The target is the AP complex subunit sigma from Apocrita.

Target sequence: MQFMLLFSRQGKLRLQKWYVAHPDKLKKKITRELITTILARKPKMSSFLEWKDVKVVYKRYASLYFCCAIEQNDNELLTLEIIHRYVELLDKYFGSVCELDIIFNFEKAYFILDELLVGGEIQETSKKNVLKAIAAQDLLQEEETPQGFFEDHGLG

Starting minibinder sequence: EKDIEKFIERQVKKYLKNFKRQIERFKARTTDEDEVEFLQEIYEDLTPEELKEELKEQKFREFLEDQ

In silico complex, binder last:
Amino acid sequence: MQFMLLFSRQGKLRLQKWYVAHPDKLKKKITRELITTILARKPKMSSFLEWKDVKVVYKRYASLYFCCAIEQNDNELLTLEIIHRYVELLDKYFGSVCELDIIFNFEKAYFILDELLVGGEIQETSKKNVLKAIAAQDLLQEEETPQGFFEDHGLG
Amino acid sequence: EKDIEKFIERQVKKYLKNFKRQIERFKARTTDEDEVEFLQEIYEDLTPEELKEELKEQKFREFLEDQ
Repeated sequence: MQFMLLFSRQGKLRLQKWYVAHPDKLKKKITRELITTILARKPKMSSFLEWKDVKVVYKRYASLYFCCAIEQNDNELLTLEIIHRYVELLDKYFGSVCELDIIFNFEKAYFILDELLVGGEIQETSKKNVLKAIAAQDLLQEEETPQGFFEDHGLG
Repeated sequence: EKDIEKFIERQVKKYLKNFKRQIERFKARTTDEDEVEFLQEIYEDLTPEELKEELKEQKFREFLEDQ
């Protein structure tokens, strides 16, 4: 994974994580062009887009778009699962997550993402371990760990 | 009603104040000046009208149930 962007329906960037090194001016150019391209797509178009030399995987949750740029050889479906898992982790941590929770708790949002991905590679998918790492960073009391955090009880 | 509007306006002011405080805390803890600038640009770009609209949006949980 080269980068992940979270942006609003109005095209305003809310969170960014880059796993490739670029000058800030180039990052801003890429962000603006990609957001414009995604927002111009019709709602029923697929979550997959060929954009320049990368594959782009995106999905909207409420008012927020989650967008990942991956190499041509990377798995798009696995990338969609990563996006869904990140939203699940955010929802579990914040209890009833919305776009404002991410904006106003950006340090936690970045930390949760970093526990899930290191250098753009999947590292930790266990909700128990992610929550434990968060608690250690916050110097908060440890909570008893529930079993089977990422078992899907709904449609999916 | 107008009571709901006043509640929303109080929440908007609270969110903006807390966000600014969180940015200052992050700035004191990091050496990543580009990320600090990014966060400050978000803060400067947020408007009370935009925040009111976001408070009305459905939560992520409803979308998770549709998947």

All structures and binding outcomes here are computed predictions, and none has been checked by experiment.

The first round makes L51V in the binder's third helix, and computed binding goes up. The starting design has no reliable placement on the target, whereas the variant settles with Val51 against the target's Leu100 and Phe104. The shorter, branched side chain may fit this hydrophobic patch more easily, though there are no earlier contacts to compare. This becomes the best design so far.

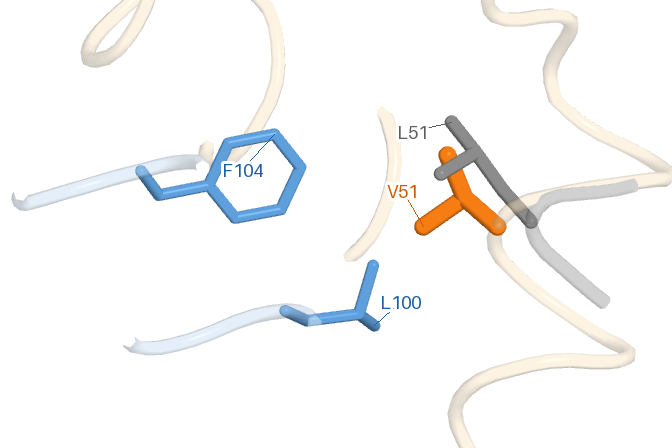
L51V is shown with the target's Leu100 and Phe104, with the old side chain in gray, the new one in orange and target residues in blue. Here and below, any dashes link polar atoms that lie close in one sampled model; the description keeps to bonds found in a majority of the models.

F26M, in the first helix, is predicted to be harmful and is dropped. Phe26 lies against the target's Phe106 and Glu107, and with methionine there the binder no longer docks convincingly. Losing the ring contact could contribute, but the contacts do not establish a cause.

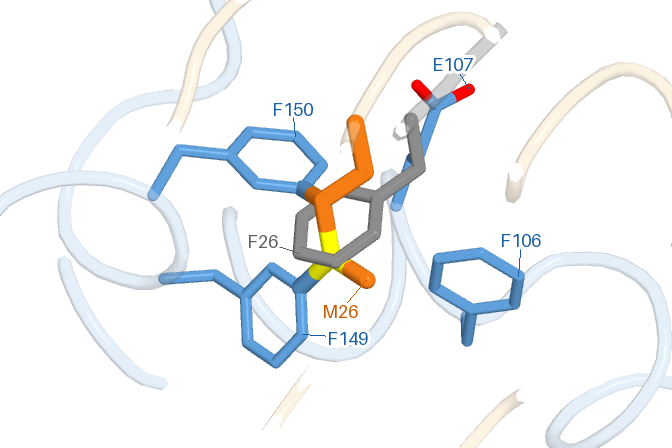
F26M is shown with the target's Phe106, Glu107, Phe149 and Phe150.

With E41L, in the second helix, computed binding stays about level. Glu41 only grazes the target's Lys28, and leucine finds no lasting partner, so the position seems peripheral. The binder's Lys59 picks up a contact with the target's Ser96, to no net benefit, and Glu41 stays.

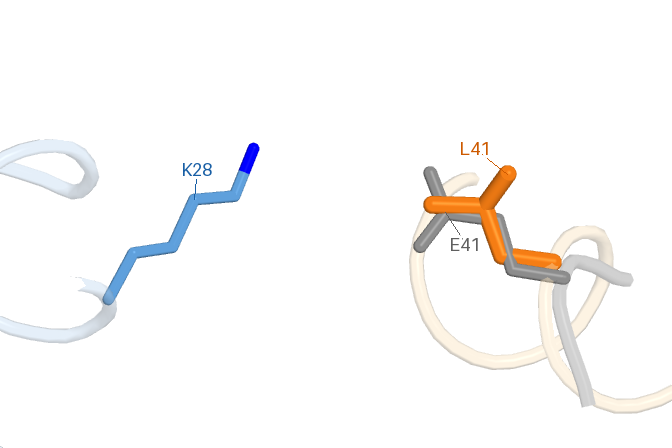
E41L is shown beside the target's Lys28.

The next round tries V51N, and computed binding goes down. Valine's contacts with the target's Leu100 and Phe104 give way to an uncertain placement. Asparagine's amide is probably a poor partner for those nonpolar side chains. Since leucine also gives no reliable pose, the position seems to need both compactness and hydrophobicity. Val51 is kept.

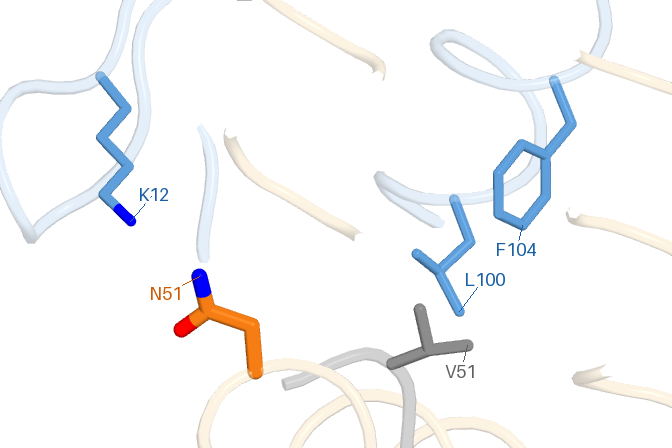
V51N, laid onto the earlier design's pose, is shown with the target's Lys12, Leu100 and Phe104.

L39N, in the second helix, is predicted to be very harmful. Leu39 rests on the target's Phe106, while the asparagine variant has no dependable pose. A short amide presumably covers that ring poorly, and asparagine is also less comfortable in a helix. The change is discarded.

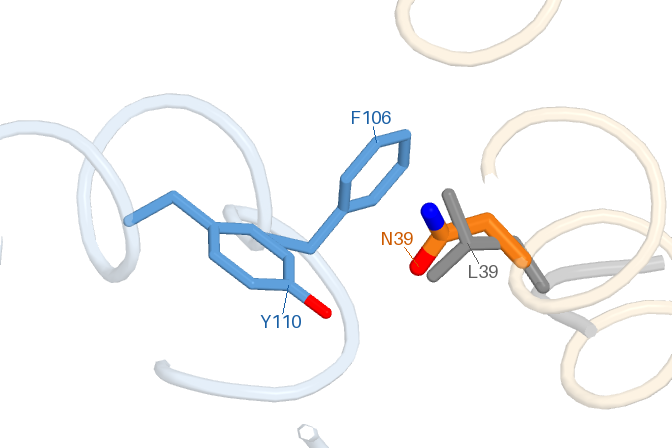
L39N is shown with the target's Phe106 and Tyr110.

R61A, in the third helix, is predicted to be harmless, though no improvement. Arg61 forms a salt bridge with the target's Asp91 and touches Ser96. Alanine does neither, and the binder's Phe26 also loses touch with the target's Glu107. The bridge evidently adds little, perhaps because water competes for both charges. The best design so far keeps Arg61.

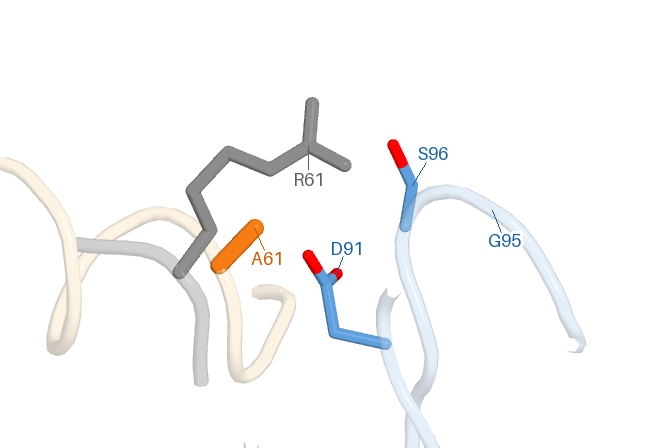
R61A is shown with the target's Asp91, Gly95 and Ser96.

Computed binding hardly moves with F26K, which is not carried forward. Lysine keeps phenylalanine's contact with the target's Phe106, plausibly through its aliphatic stem, but not the one with Glu107. The binder's Leu46 also comes away from the target's Phe104. A ring is thus not essential at position 26, and the contacts leave unexplained why lysine is tolerated when methionine is not.

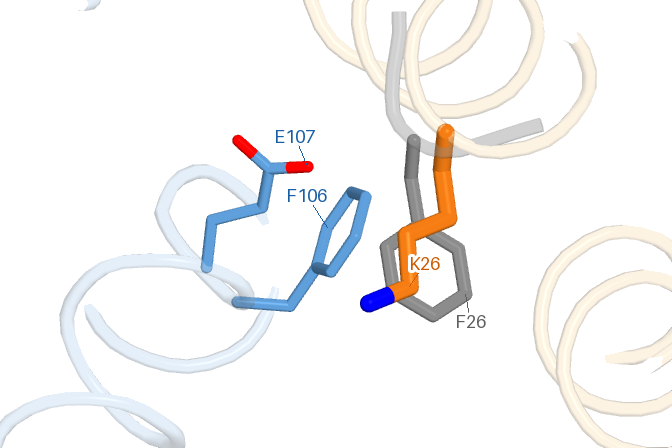
F26K is shown with the target's Phe106 and Glu107.

F19Y, in the first helix, sends computed binding down. Phe19 nestles among the target's Ile103, Phe104 and Phe106, and the tyrosine variant cannot be placed with confidence. The only addition is a hydroxyl, which likely crowds this hydrophobic cluster or is buried without a partner. Phe19 remains.

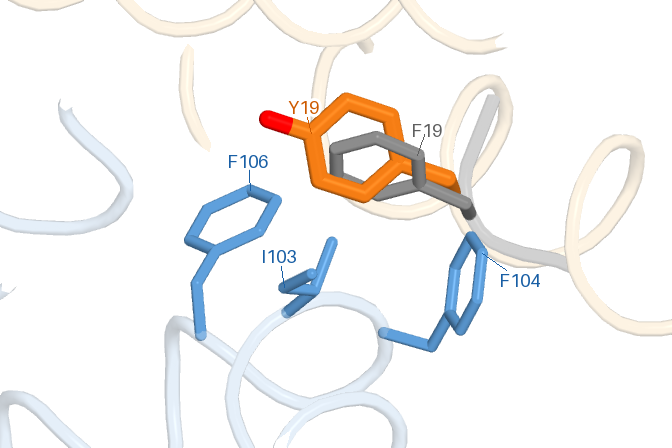
F19Y is shown with the target's Ile103, Phe104 and Phe106.

L39H is predicted to be helpful and joins the best design so far. Where leucine touches only the target's Phe106, histidine lies against both Phe106 and Tyr110 and hydrogen-bonds to the latter. The pose shifts, and the binder's Glu35 now meets the target's Gln16. Imidazole seems to offer what neither leucine nor asparagine does: a flat ring for packing, with a polar edge that reaches the tyrosine.

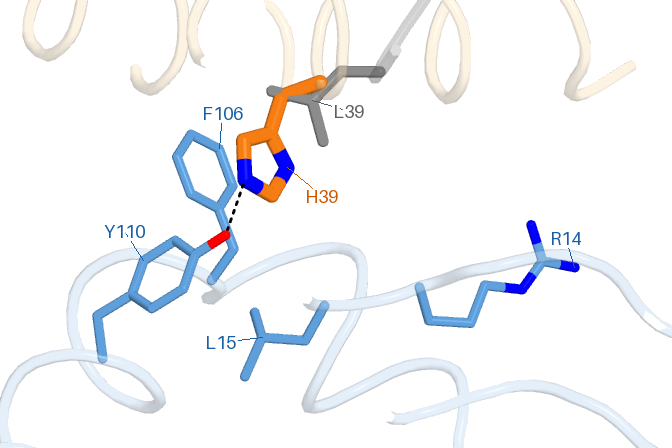
L39H is shown with the target's Arg14, Leu15, Phe106 and Tyr110.

The following round, L16M in the first helix, leaves computed binding essentially unchanged. Methionine sits more fully on the target's Phe104, which leucine only brushes, but the binder's Gln58 loses its contact with the target's Cys98. The two effects may cancel, and Leu16 is retained.

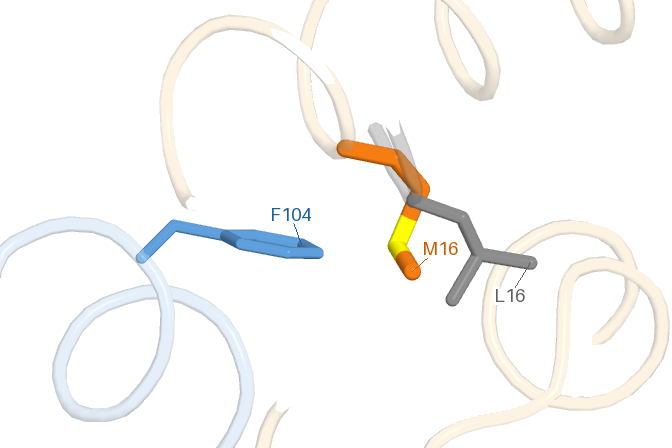
L16M is shown beside the target's Phe104.

Computed binding goes up with E62R, in the loop after the third helix. Glu62 has no steady partner, whereas arginine lies against the target's Ser96 and hydrogen-bonds to its backbone. Its length and its ability to donate hydrogen bonds probably let it engage a loop that glutamate cannot. Arg62 is carried forward.

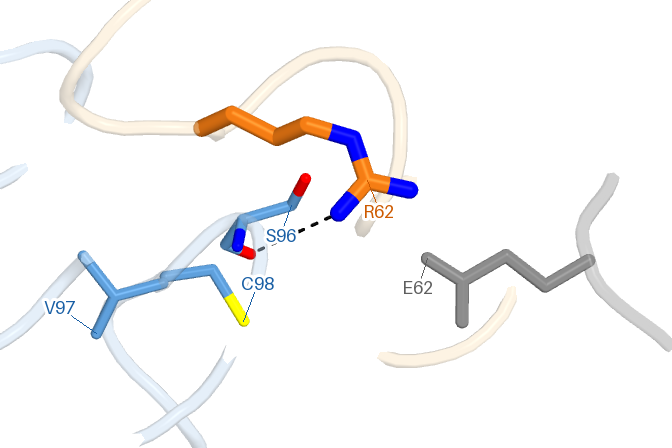
E62R, with the old binder laid onto the new pose, is shown with the target's Ser96, Val97 and Cys98.

H39L restores the original leucine, and computed binding goes down sharply. The contact with the target's Phe106 survives, but both the packing and the hydrogen bond with Tyr110 disappear. The binder's Glu35 also leaves the target's Gln16, and its Glu37 comes near the like-charged Asp24 of the target. This reinforces the idea that histidine helps set the second helix's position, and His39 stays.

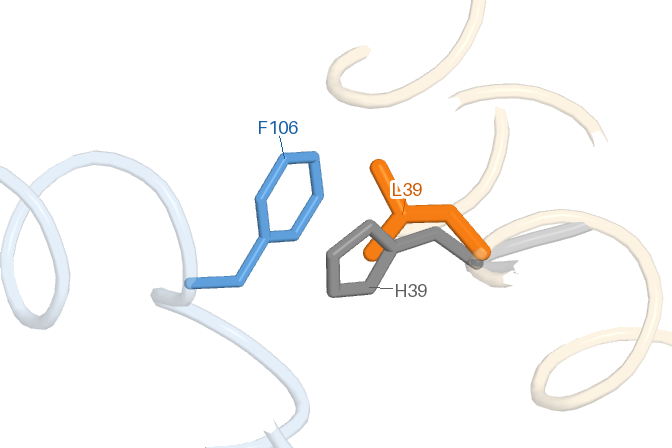
H39L, with the old binder laid onto the new pose, is shown beside the target's Phe106.

E54M, in the third helix, is predicted to be helpful. Glu54 touches the target's Leu100 but holds its negative charge close to Glu99. Methionine removes that pairing and reaches Ile103 instead, while the binder's Tyr15 gains a contact with Leu100. Charge relief and better hydrophobic packing could both contribute, and this round cannot separate them. Met54 enters the best design so far.

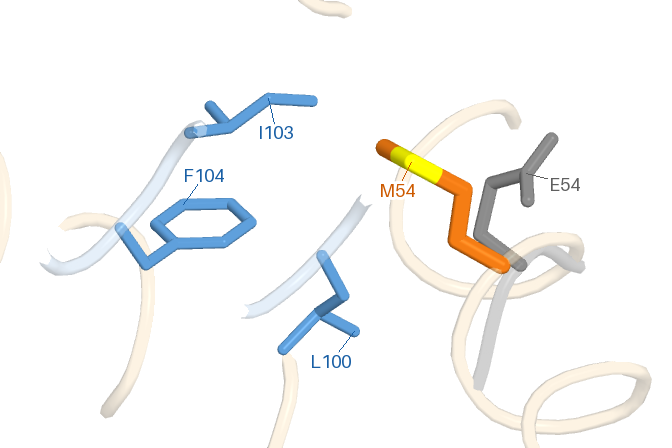
E54M is shown with the target's Leu100, Ile103 and Phe104.

Computed binding goes down with I23V, in the first helix, so Ile23 is kept. Both residues touch the target's Phe106, and the contact partners alone do not explain the difference. Valine is one carbon smaller and may simply fit less snugly against the ring.

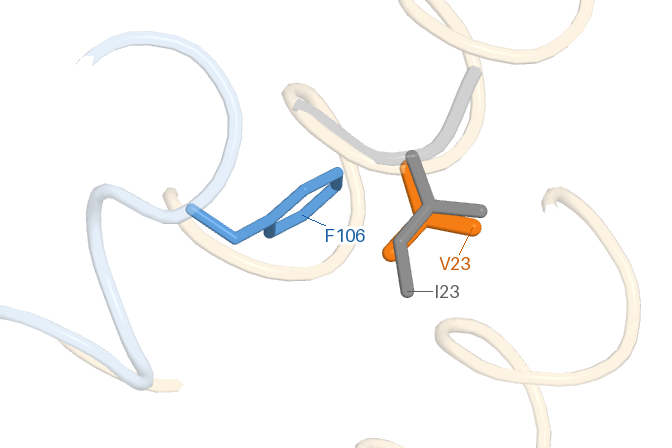
I23V is shown beside the target's Phe106.

L46Q, in the loop between the second and third helices, is predicted to do substantial harm and is set aside. Leu46 presses on the target's Phe104, whereas glutamine only skims Phe104 and Arg14. Trading a branched hydrocarbon for a flexible amide probably leaves that aromatic surface poorly covered.

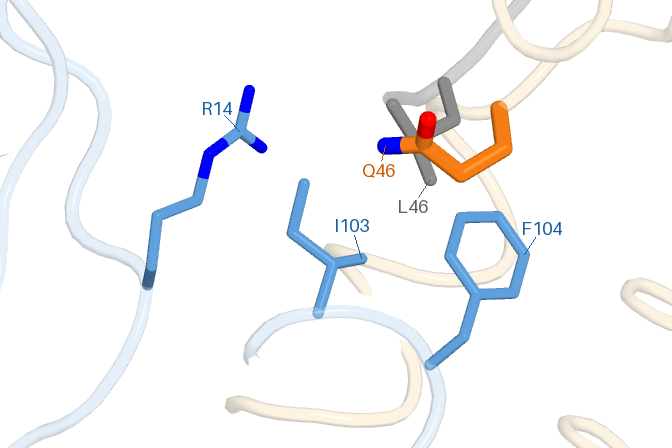
L46Q is shown with the target's Arg14, Ile103 and Phe104.

With I23A, computed binding goes down steeply. Alanine hardly reaches the target's Phe106, and the binder's Phe26, Phe63 and Leu64 lose contacts with the target's Glu107, Ile102 and Tyr61, respectively. The binder's Glu57 gains a salt bridge to the target's Arg9, but its Arg61 approaches the like-charged Arg60. The decline from isoleucine through valine to alanine suggests that bulk here steadies the wider interface. Ile23 again stays.

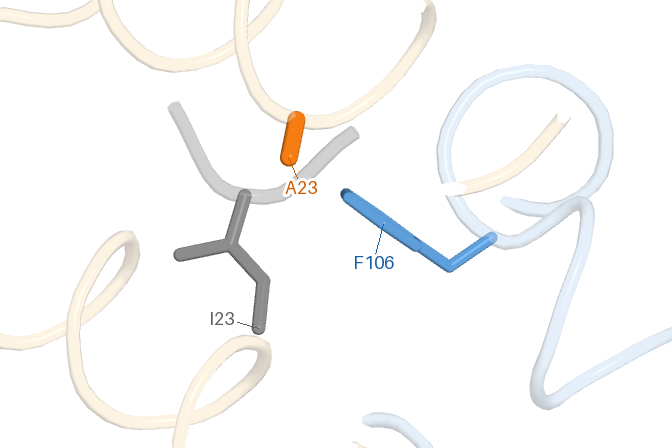
I23A is shown beside the target's Phe106.

F63A, in the loop near the binder's C-terminus, is predicted to be harmful. Phe63 fills a pocket lined by the target's Tyr61, Leu64, Phe66, Val87, Val97, Cys98, Glu99 and Ile102, and its backbone hydrogen-bonds to that of Val97. Alanine keeps only Tyr61, and the pose shifts. The binder's Tyr15, Gln58 and Arg62 lose their contacts with the target's Leu100, Cys98 and Ser96. Its Val51 now touches Leu100 and its Met54 touches Glu99, but Glu57 lands near that same acidic residue. The ring appears to anchor this end of the binder, and it is retained.

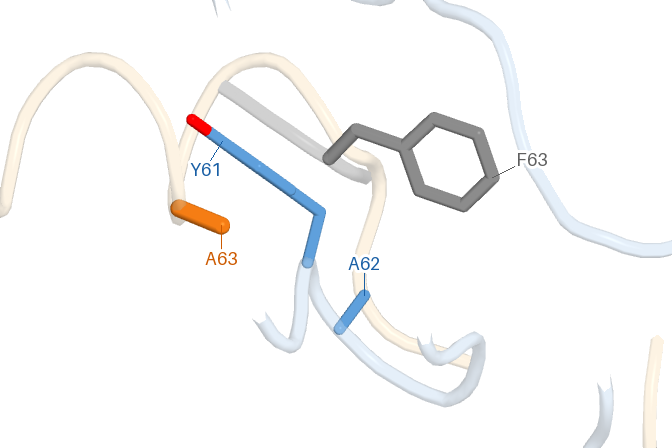
F63A, with the old binder laid onto the new pose, is shown with the target's Tyr61 and Ala62.

The best design overall carries L51V, L39H, E62R and E54M. Its predicted binding is far better than the start's, and its interface is confidently modelled.

Final sequence: EKDIEKFIERQVKKYLKNFKRQIERFKARTTDEDEVEFHQEIYEDLTPEEVKEMLKEQKFRRFLEDQ

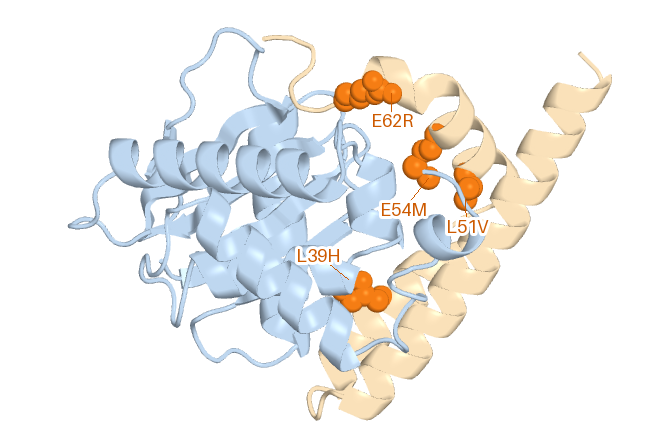
The final complex is shown with the target in pale blue, the binder in pale orange and the side chains that differ from the start as orange spheres.

The predictions favor a binder that closely covers the target's Leu100, Ile103, Phe104 and Phe106. That means a hydroxyl-free phenylalanine at binder position 19, isoleucine's full bulk at 23, leucine at 46, a compact valine at 51 and an uncharged methionine at 54. They also favor a large aromatic, Phe63, in the pocket beside the target's Val97.

Polar groups are favored where they reach a specific partner, as His39 does with the target's Tyr110 and Arg62 with the backbone of Ser96. The modelled salt bridges from the binder's Arg25 and Arg29 to the target's Glu107, and from Asp45 and Glu50 to Lys12, go untested. Binder positions 16, 41 and 61 tolerate the changes tried, and 26 accepts lysine but not methionine. The predictions argue against amides at 39, 46 and 51, smaller side chains at 23 and 63, and probably a negative charge beside the target's Glu99.